# Designing an antibody Fv against a Bacillaceae transcriptional regulator

The site on this Bacillaceae transcriptional regulator poses a mixed chemical problem. Its helices carry charged and polar groups that are costly to bury without partners, while its N-terminal loop intersperses hydrophobic side chains with flexible glycines. Everything said here about structures and binding comes from computational prediction, not measurement.

Target sequence: MFGIGKKRTKIGQHLDTYGYTQEEFRKTIKINKDTATKMCREDAYIPSGMMIKKVMNFIRRDVPGAKAEDYFDI

Starting Fv: VH: QVQLQESGPGLVKPSETLSLTCTVSGGLKRGNYWSWIRQPPGKGLEWIGYINYGGSANYNPSLKSRVTISVDTAKNQFSLNLNSVTAADTAVYYCARGVAIPLPGGIFYLIMDVWGQGTPVTVSS VL: DIVMTQSPLSLPVTPGEPASMSCRSSQSLLYSNGYNYLDWYLQKPGQSPQLLIYLASNRFSGVSDRFSGSGSGTNFTLKISRVEAEDVGVYYCMQSFQYPLTFGPGTKVDIK

The two are predicted to dock like this:
């Protein structure tokens, strides 16, 4: 249980665990600030299938076996 | 193979700041939590806090007002500053590597798999 | 803070015999993912702590299969199937269910 003081999604927890800033994440997968914030804080946010692929490619850099259904309600 | 080594003064005067450095052979990496733990003489272990690669730290609330942990990725070091020490801060101080183990469901579990040898610190006039 | 307690605080052992010690937490360490957030560490005389068991029952790499961890919720047990001289030291349980991370007071294992 890590990430004190902020409400965090599984994506946000990944960033906290591996020490990425939200800005690094946003620039790497090429999304705007509002979308990045939603992904890190709002469990109900479900992006497009293309966006899910981009996020999962990012996560799999650190967790090769990561499954999209563990990060998104799909 | 990762090795951790604590360094710093072994004697600190009351009311002053205790400063320790941990040097990490093999380098600081993402996915690790660079941790400080202490053990007063003849007593058990107390978690002080940790810092991740990106500089985000978590501290034991009992020490939070007095403690700062920092990381220097260029020097492969992380450090502990504990302000306003008293005799109660006399202890052996350990640095340790926390490793995030991924679990099903996109969550992580922390273990402290490598520890330094410990450095004794005495707070005395 | 989650308070960890251990019993016995002192455990005299005979080489070749089994040994068992307990750890209790002031609240459940069982998370909704089915895992118990409890680790066991050994501190041998004059040494720093070393990890033995994580997530209540998983042996860490290189740890002898003489060690086993069990339990769930608030009650946990560490067992040594056949005690050896190098097992002497203080055994600590630690919870990582919530901040701050907290250790038990330790069980000191000594040869009789």
């Amino acid at each position: 249980m890590f990430g004190i003081g902020k409400k965090r999604t599984k994506i946000g927890q990944h960033l906290d665990t591996y020490g990425y800033t939200q800005e690094e994440f946003r620039k790497t997968i090429k999304i705007n600030k509002d979308t990045a914030t939603k992904m890190c804080r709002e469990d109900a946010y479900i992006p497009s299938g293309m966006m899910i692929k981009k996020v999962m490619n990012f996560i799999r850099r650190d967790v090769p076996g990561a499954k999209a259904e563990d990060y998104f309600d799909i | 193979q990762v090795q951790l080594q604590e360094s710093g003064p072994g004697l600190v005067k009351p009311s002053e700041t205790l400063s320790l450095t941990c040097t990490v052979s093999g380098g600081l990496k993402r996915g690790n939590y660079w941790s400080w733990i202490r053990q007063p003489p003849g007593k058990g272990l107390e978690w002080i806090g940790y810092i991740n690669y990106g500089g985000s730290a978590n501290y034991n609330p009992s020490l939070k007002s007095r403690v700062t942990i920092s990381v220097d990725t260029a020097k492969n070091q992380f450090s502990l500053n504990l302000n306003s020490v008293t005799a109660a801060d006399t202890a052996v101080y350990y640095c340790a590597r926390g490793v995030a183990i991924p679990l099903p469901g996109g969550i992580f579990y922390l273990i402290m798999d490598v520890w330094g040898q410990g450095t004794p610190v005495t707070v005395s006039s | 803070d989650i308070v960890m307690t251990q019993s016995p605080l002192s455990l005299p052992v005979t080489p070749g015999e089994p040994a068992s010690m307990s750890c209790r937490s002031s609240q459940s360490l069982l998370y909704s993912n089915g895992y118990n957030y409890l680790d066991w560490y050994l501190q041998k005389p004059g040494q720093s702590p070393q990890l033995l068991i994580y997530l209540a029952s998983n042996r860490f790499s290189g740890v002898s299969d003489r060690f086993s961890g069990s339990g769930s919720g608030t009650n946990f047990t560490l067992k040594i199937s056949r005690v050896e001289a190098e097992d002497v030291g203080v055994y600590y349980c630690m919870q990582s269910f919530q901040y701050p991370l907290t250790f038990g007071p330790g069980t000191k294992v000594d040869i009789k």

The prefixes H: and L: mark the binder's heavy and light chains, and unprefixed residues belong to the target. Numbering is sequential along each chain rather than following an antibody scheme. Each step edits the running best, initially the starting Fv, which has no reliable placement on the target.

## The CDR loops of both chains

Step 1 pairs H:R30Y with L:Y31S and is expected to hurt binding. CDR-H1 trades a positive charge for an aromatic ring, while CDR-L1 loses a ring. Neither design docks convincingly, so contacts cannot explain the result.

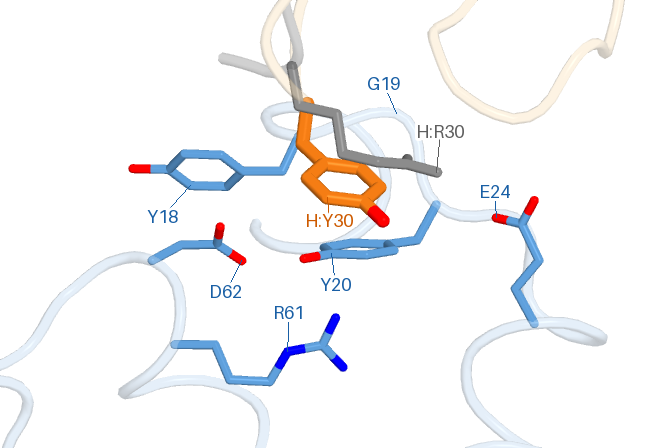
H:R30Y near target Y18, Y20 and E24, with the old side chain gray, the new one orange and target residues blue. Each close-up shows one of several predicted models, with close polar atoms joined by dashes; a bond that most other predictions lack is treated as absent in the text.

With H:G31M, H:N52K and L:Y31M, the step 2 variant is predicted to bind more weakly. Long, flexible side chains enter CDR-H1, CDR-H2 and CDR-L1 without settling the Fv on the target.

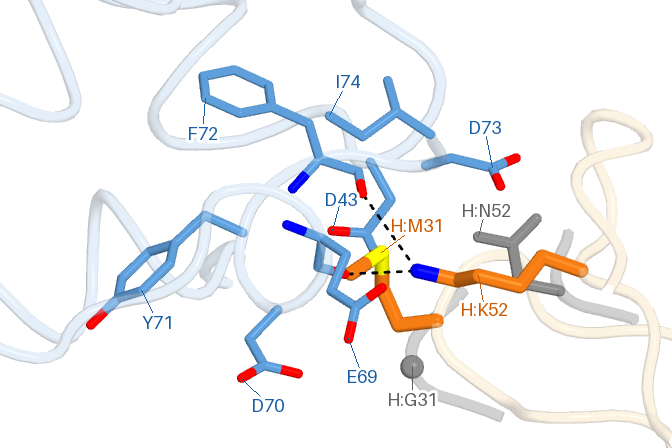
H:G31M and H:N52K near target D43 and E69 to I74, with the old binder laid onto the new pose.

Step 3 combines H:R30F, H:Y50S and H:G106R, and weaker binding is predicted. The edits remove an arginine from CDR-H1, add one to CDR-H3 and take a ring out of CDR-H2. The placement stays uncertain.

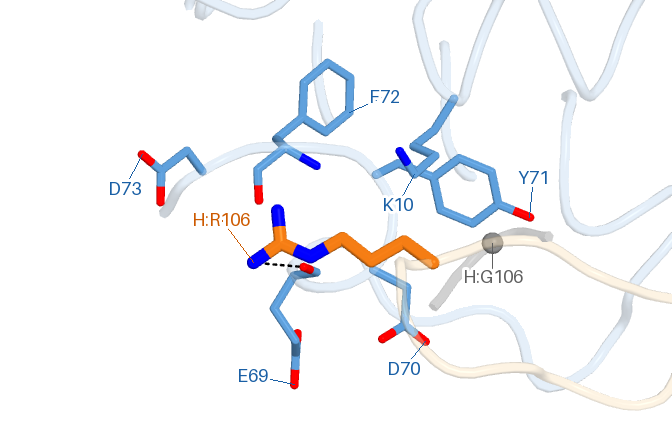
H:G106R beside target K10 and E69 to D73.

H:I107P and L:Y37R, in step 4, are expected to hurt. Proline restricts the CDR-H3 backbone and arginine adds charge to CDR-L1, but there is no dependable interface against which to judge either.

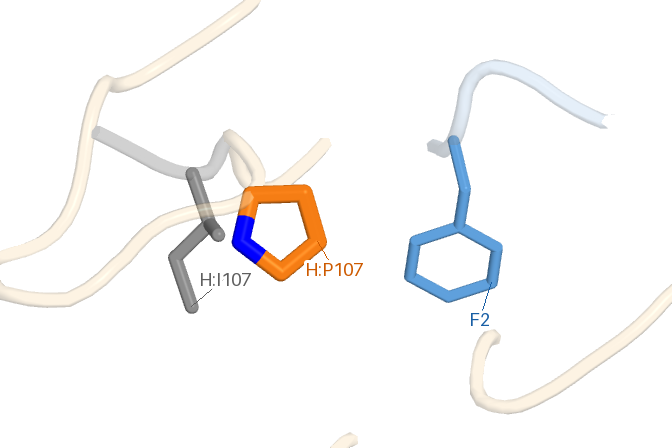
H:I107P and target F2, with the old binder superimposed on the new pose.

Step 5 makes H:P102W and L:Y99M, which lower the predicted affinity. CDR-H3 exchanges a rigid proline for a bulky indole, and CDR-L3 loses an aromatic ring. No clear binding mode emerges.

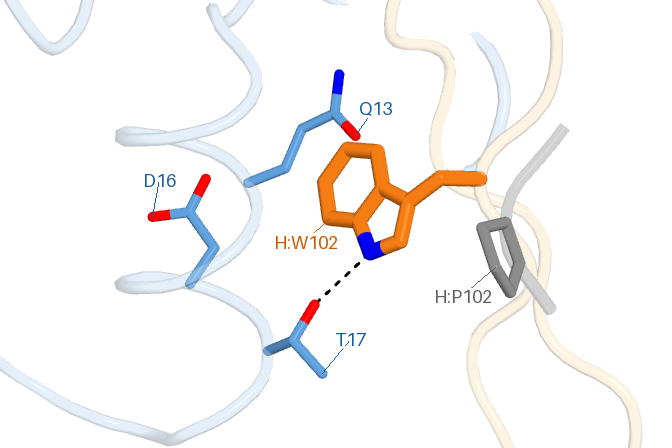
H:P102W near target Q13, D16 and T17, with the old binder laid onto the new pose.

In step 6, H:N52Y and H:G106W give an Fv predicted to bind more weakly. Large aromatics offer surface to bury, yet adding them here leaves the docking unresolved.

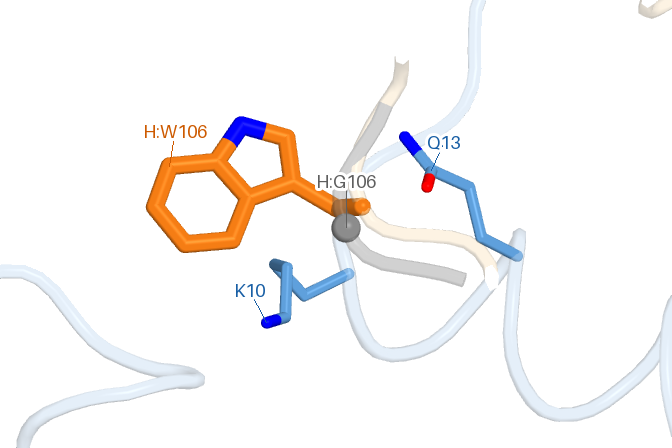
H:G106W near target K10 and Q13, with the old binder overlaid on the new pose.

Step 7 brings H:R30W, H:L110I and L:Y99L, a set expected to hurt. It favors hydrophobic side chains at the expense of a charge and a hydroxyl, and it yields no trustworthy contacts.

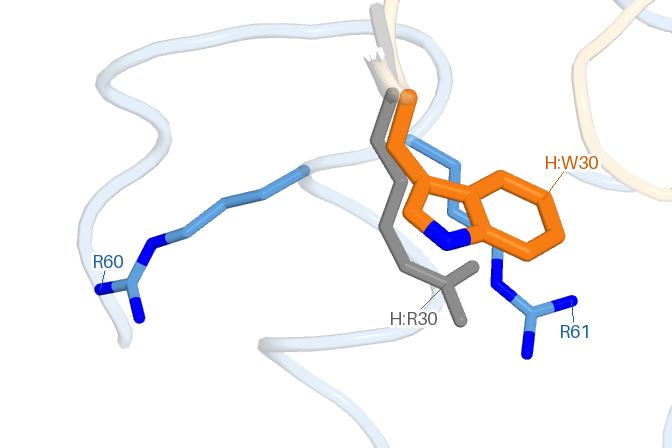
H:R30W near target R60 and R61, with the old binder laid onto the new pose.

For H:N52R with L:Y31F, step 8 predicts weaker binding. CDR-H2 gains a long cation and CDR-L1 loses a hydroxyl, but the complex is too uncertain to suggest a cause. The starting Fv remains the running best.

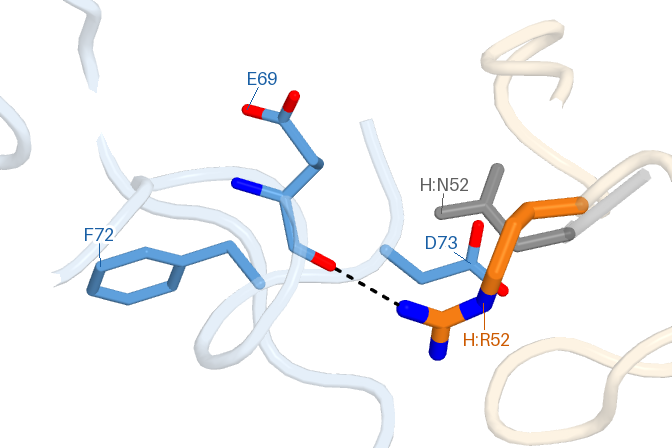
H:N52R near target E69, F72 and D73, with the old binder superimposed on the new pose.

## The surface around target Y18 and its flanks

Step 9 introduces H:F108H and L:Y37W, which are expected to help. The Fv now has a defined placement, in which H:H108 of CDR-H3 rests against T17 and Y18 and hydrogen-bonds to Y18. L:W37 only grazes M1.

Histidine keeps a flat ring while adding the polar nitrogens that phenylalanine lacks, which plausibly suits a surface of threonine and tyrosine. The contacts point toward the histidine, but the edits are not tested separately. Both are carried forward in the new running best.

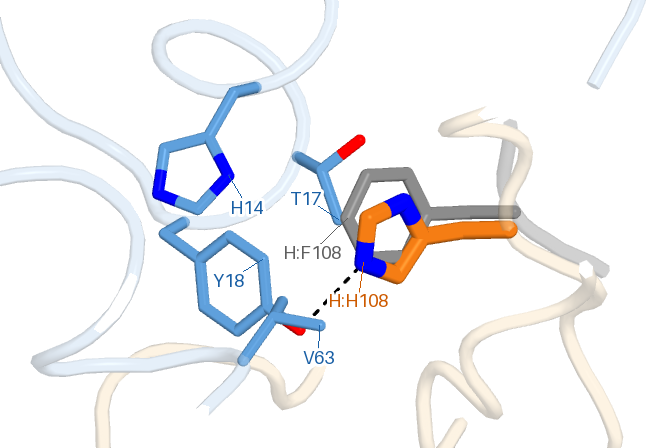
H:F108H among target H14, T17, Y18 and V63.

Step 10 tries H:R30T and H:P102Y, and the variant is predicted to bind far more weakly. In the running best, H:R30 lies against Y18 and Y20, hydrogen-bonds to the backbone of Y18 and G19, and forms a salt bridge with E24. H:P102 sits against V63.

The variant loses its reliable placement. Threonine has neither the reach nor the charge of arginine, and tyrosine may fit poorly where proline sits, so either edit could be responsible.

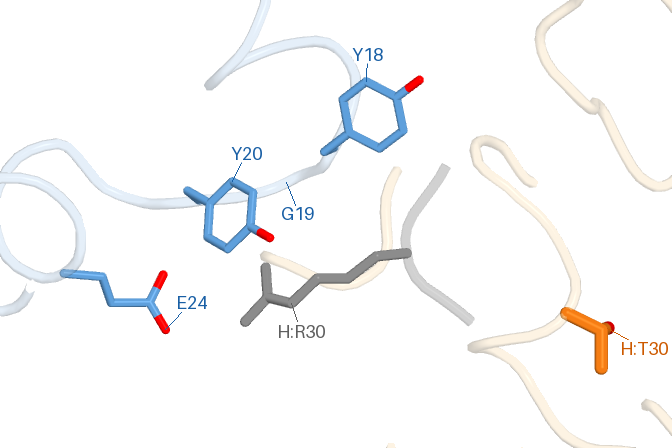
H:R30T beside target Y18, G19, Y20 and E24, with the variant laid onto the earlier design's pose.

At the same positions, H:R30M and H:P102W in step 11 are expected to hurt greatly. The docking again becomes uncertain. Methionine retains much of arginine's length but cannot reproduce its salt bridge or donate its hydrogen bonds. Length alone may be insufficient, although tryptophan next to V63 could also account for the loss.

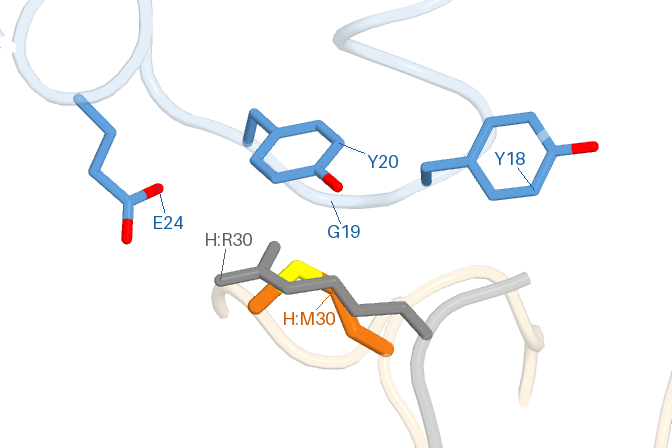
H:R30M beside target Y18, G19, Y20 and E24, with the variant overlaid on the earlier design's pose.

Step 12 makes H:Y109W and L:F97W, leaving predicted binding about the same. Neither ring at H:109 keeps a consistent contact with the target, and L:97 merely swaps a glancing contact with F2 for one with M1. Elsewhere, H:Y33 gains a hydrogen bond to the T17 backbone. The larger rings seem to find little extra to hold, and neither edit is kept.

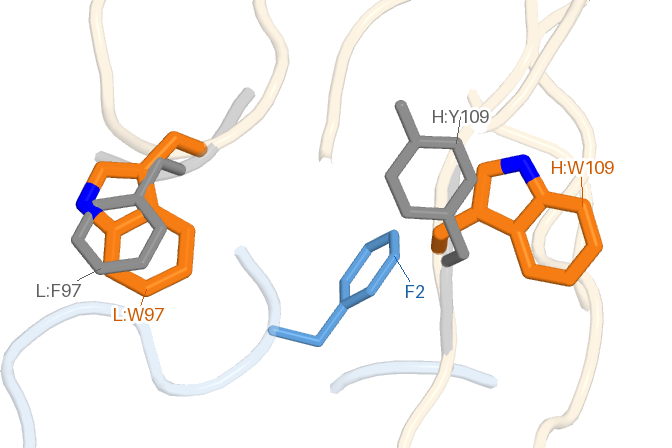
L:F97W and H:Y109W, shown with target F2.

H:R30Q, H:N52G and L:Y31R make up step 13, for which much weaker binding is predicted. The variant has no dependable placement, and each edit removes a side chain that engages the target. Glutamine can hydrogen-bond but cannot replace the H:R30 salt bridge to E24. Glycine lacks the amide with which H:N52 can bond to the D16 backbone, and arginine puts a charge where L:Y31 meets hydrophobic F2. Their shares of the loss cannot be separated.

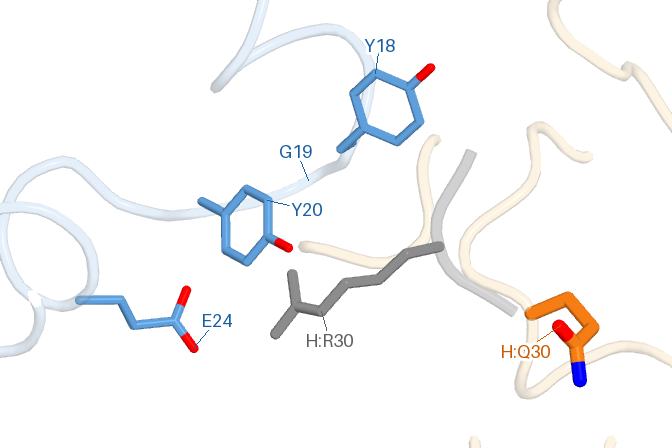
H:R30Q near target Y18, G19, Y20 and E24, with the variant laid onto the earlier design's pose.

## CDR-H3 beside target K10, D70 and Y71

Step 14 combines H:G105W with H:L110I and is expected to hurt. In the running best, the H:G105 backbone hydrogen-bonds to K10 and D70, while H:L110 lies against M1. After the edits, the Fv cannot be placed with confidence. Tryptophan may obstruct the close backbone approach that glycine allows, or the branching of isoleucine may disturb the fit at M1.

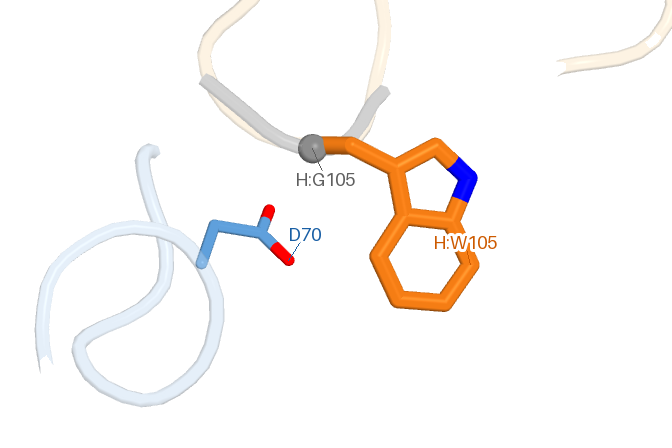
H:G105W next to target D70.

With H:Y33L and H:G106A, the step 15 variant is predicted to bind far more tightly. Where H:G106 only brushes K10, D70 and Y71, alanine nestles against them. Its methyl group may fill a small gap and reduce the loop's flexibility. The much larger arginine and tryptophan appear here in the unfavorable steps 3 and 6, though on a different background and with other edits.

In CDR-H1, H:L33 gives up the tyrosine's hydrogen bond to the D16 backbone and most of its contact with T17, while H:N52 gains contact with G19. The smaller residue might let CDR-H2 settle closer, but the gain can be assigned only to the pair. Both edits join the running best.

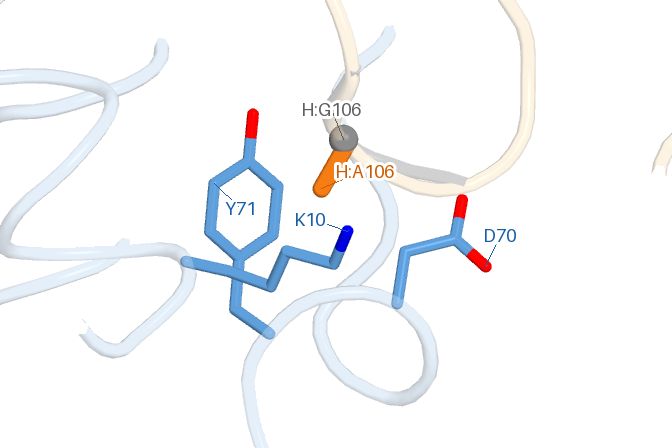
H:G106A against target K10, D70 and Y71.

## The target's N-terminal loop

Step 16 applies H:N58Y, H:G98Y and L:L101A, which together are expected to help. None of the replaced residues has a persistent target contact. H:Y58 now reaches I4 and G5, and L:A101 lies against M1. Unedited H:W47, in the framework, and H:Y50 also gain contacts, with M1 and I4 respectively.

One reading is that trimming the leucine makes room for M1 while the new CDR-H2 ring covers more of the loop. H:Y98 makes no lasting target contact, so its role is unexplained. The H:G105 backbone loses its hydrogen bond to D70 and regains the one to K10 seen earlier. All three edits are carried forward.

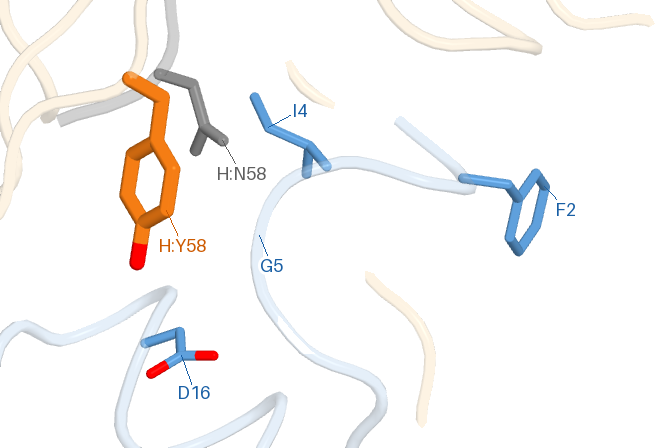
H:N58Y near target F2, I4, G5 and D16.

## The whole interface

The best design overall comes from step 16 and is predicted to bind far more tightly than the start, with a confidently modelled interface. It carries H:Y33L, H:N58Y, H:G98Y, H:G106A, H:F108H, L:Y37W and L:L101A.

Final Fv: VH: QVQLQESGPGLVKPSETLSLTCTVSGGLKRGNLWSWIRQPPGKGLEWIGYINYGGSAYYNPSLKSRVTISVDTAKNQFSLNLNSVTAADTAVYYCARYVAIPLPGAIHYLIMDVWGQGTPVTVSS VL: DIVMTQSPLSLPVTPGEPASMSCRSSQSLLYSNGYNWLDWYLQKPGQSPQLLIYLASNRFSGVSDRFSGSGSGTNFTLKISRVEAEDVGVYYCMQSFQYPATFGPGTKVDIK

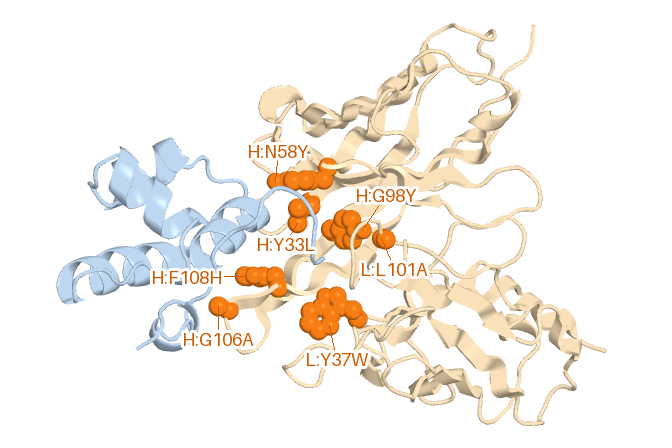
The final complex, with the target pale blue, the binder pale orange and side chains that differ from the start as orange spheres.

From D16 to E24, the predictions favor side chains that combine packing with hydrogen bonding: arginine at H:30, asparagine at H:52 and histidine at H:108. They favor compact residues elsewhere in CDR-H3, with proline at H:102 against V63, glycine at H:105 beside K10, and alanine at H:106 against K10, D70 and Y71.

For the N-terminal loop, they favor an aromatic lining with room for M1 beside a small residue at L:101. L:Y31, L:W37 and L:F97 surround F2, whose backbone hydrogen-bonds to L:F97, L:Q98 and L:Y99. H:W47, H:Y50, H:Y58 and L:Y99 cover the rest of that stretch.

Because every step changes several residues, the cautions are provisional. The predictions argue against removing the charge at H:30, replacing H:N52 or L:Y31, and putting bulky side chains at H:102, H:105 or H:106.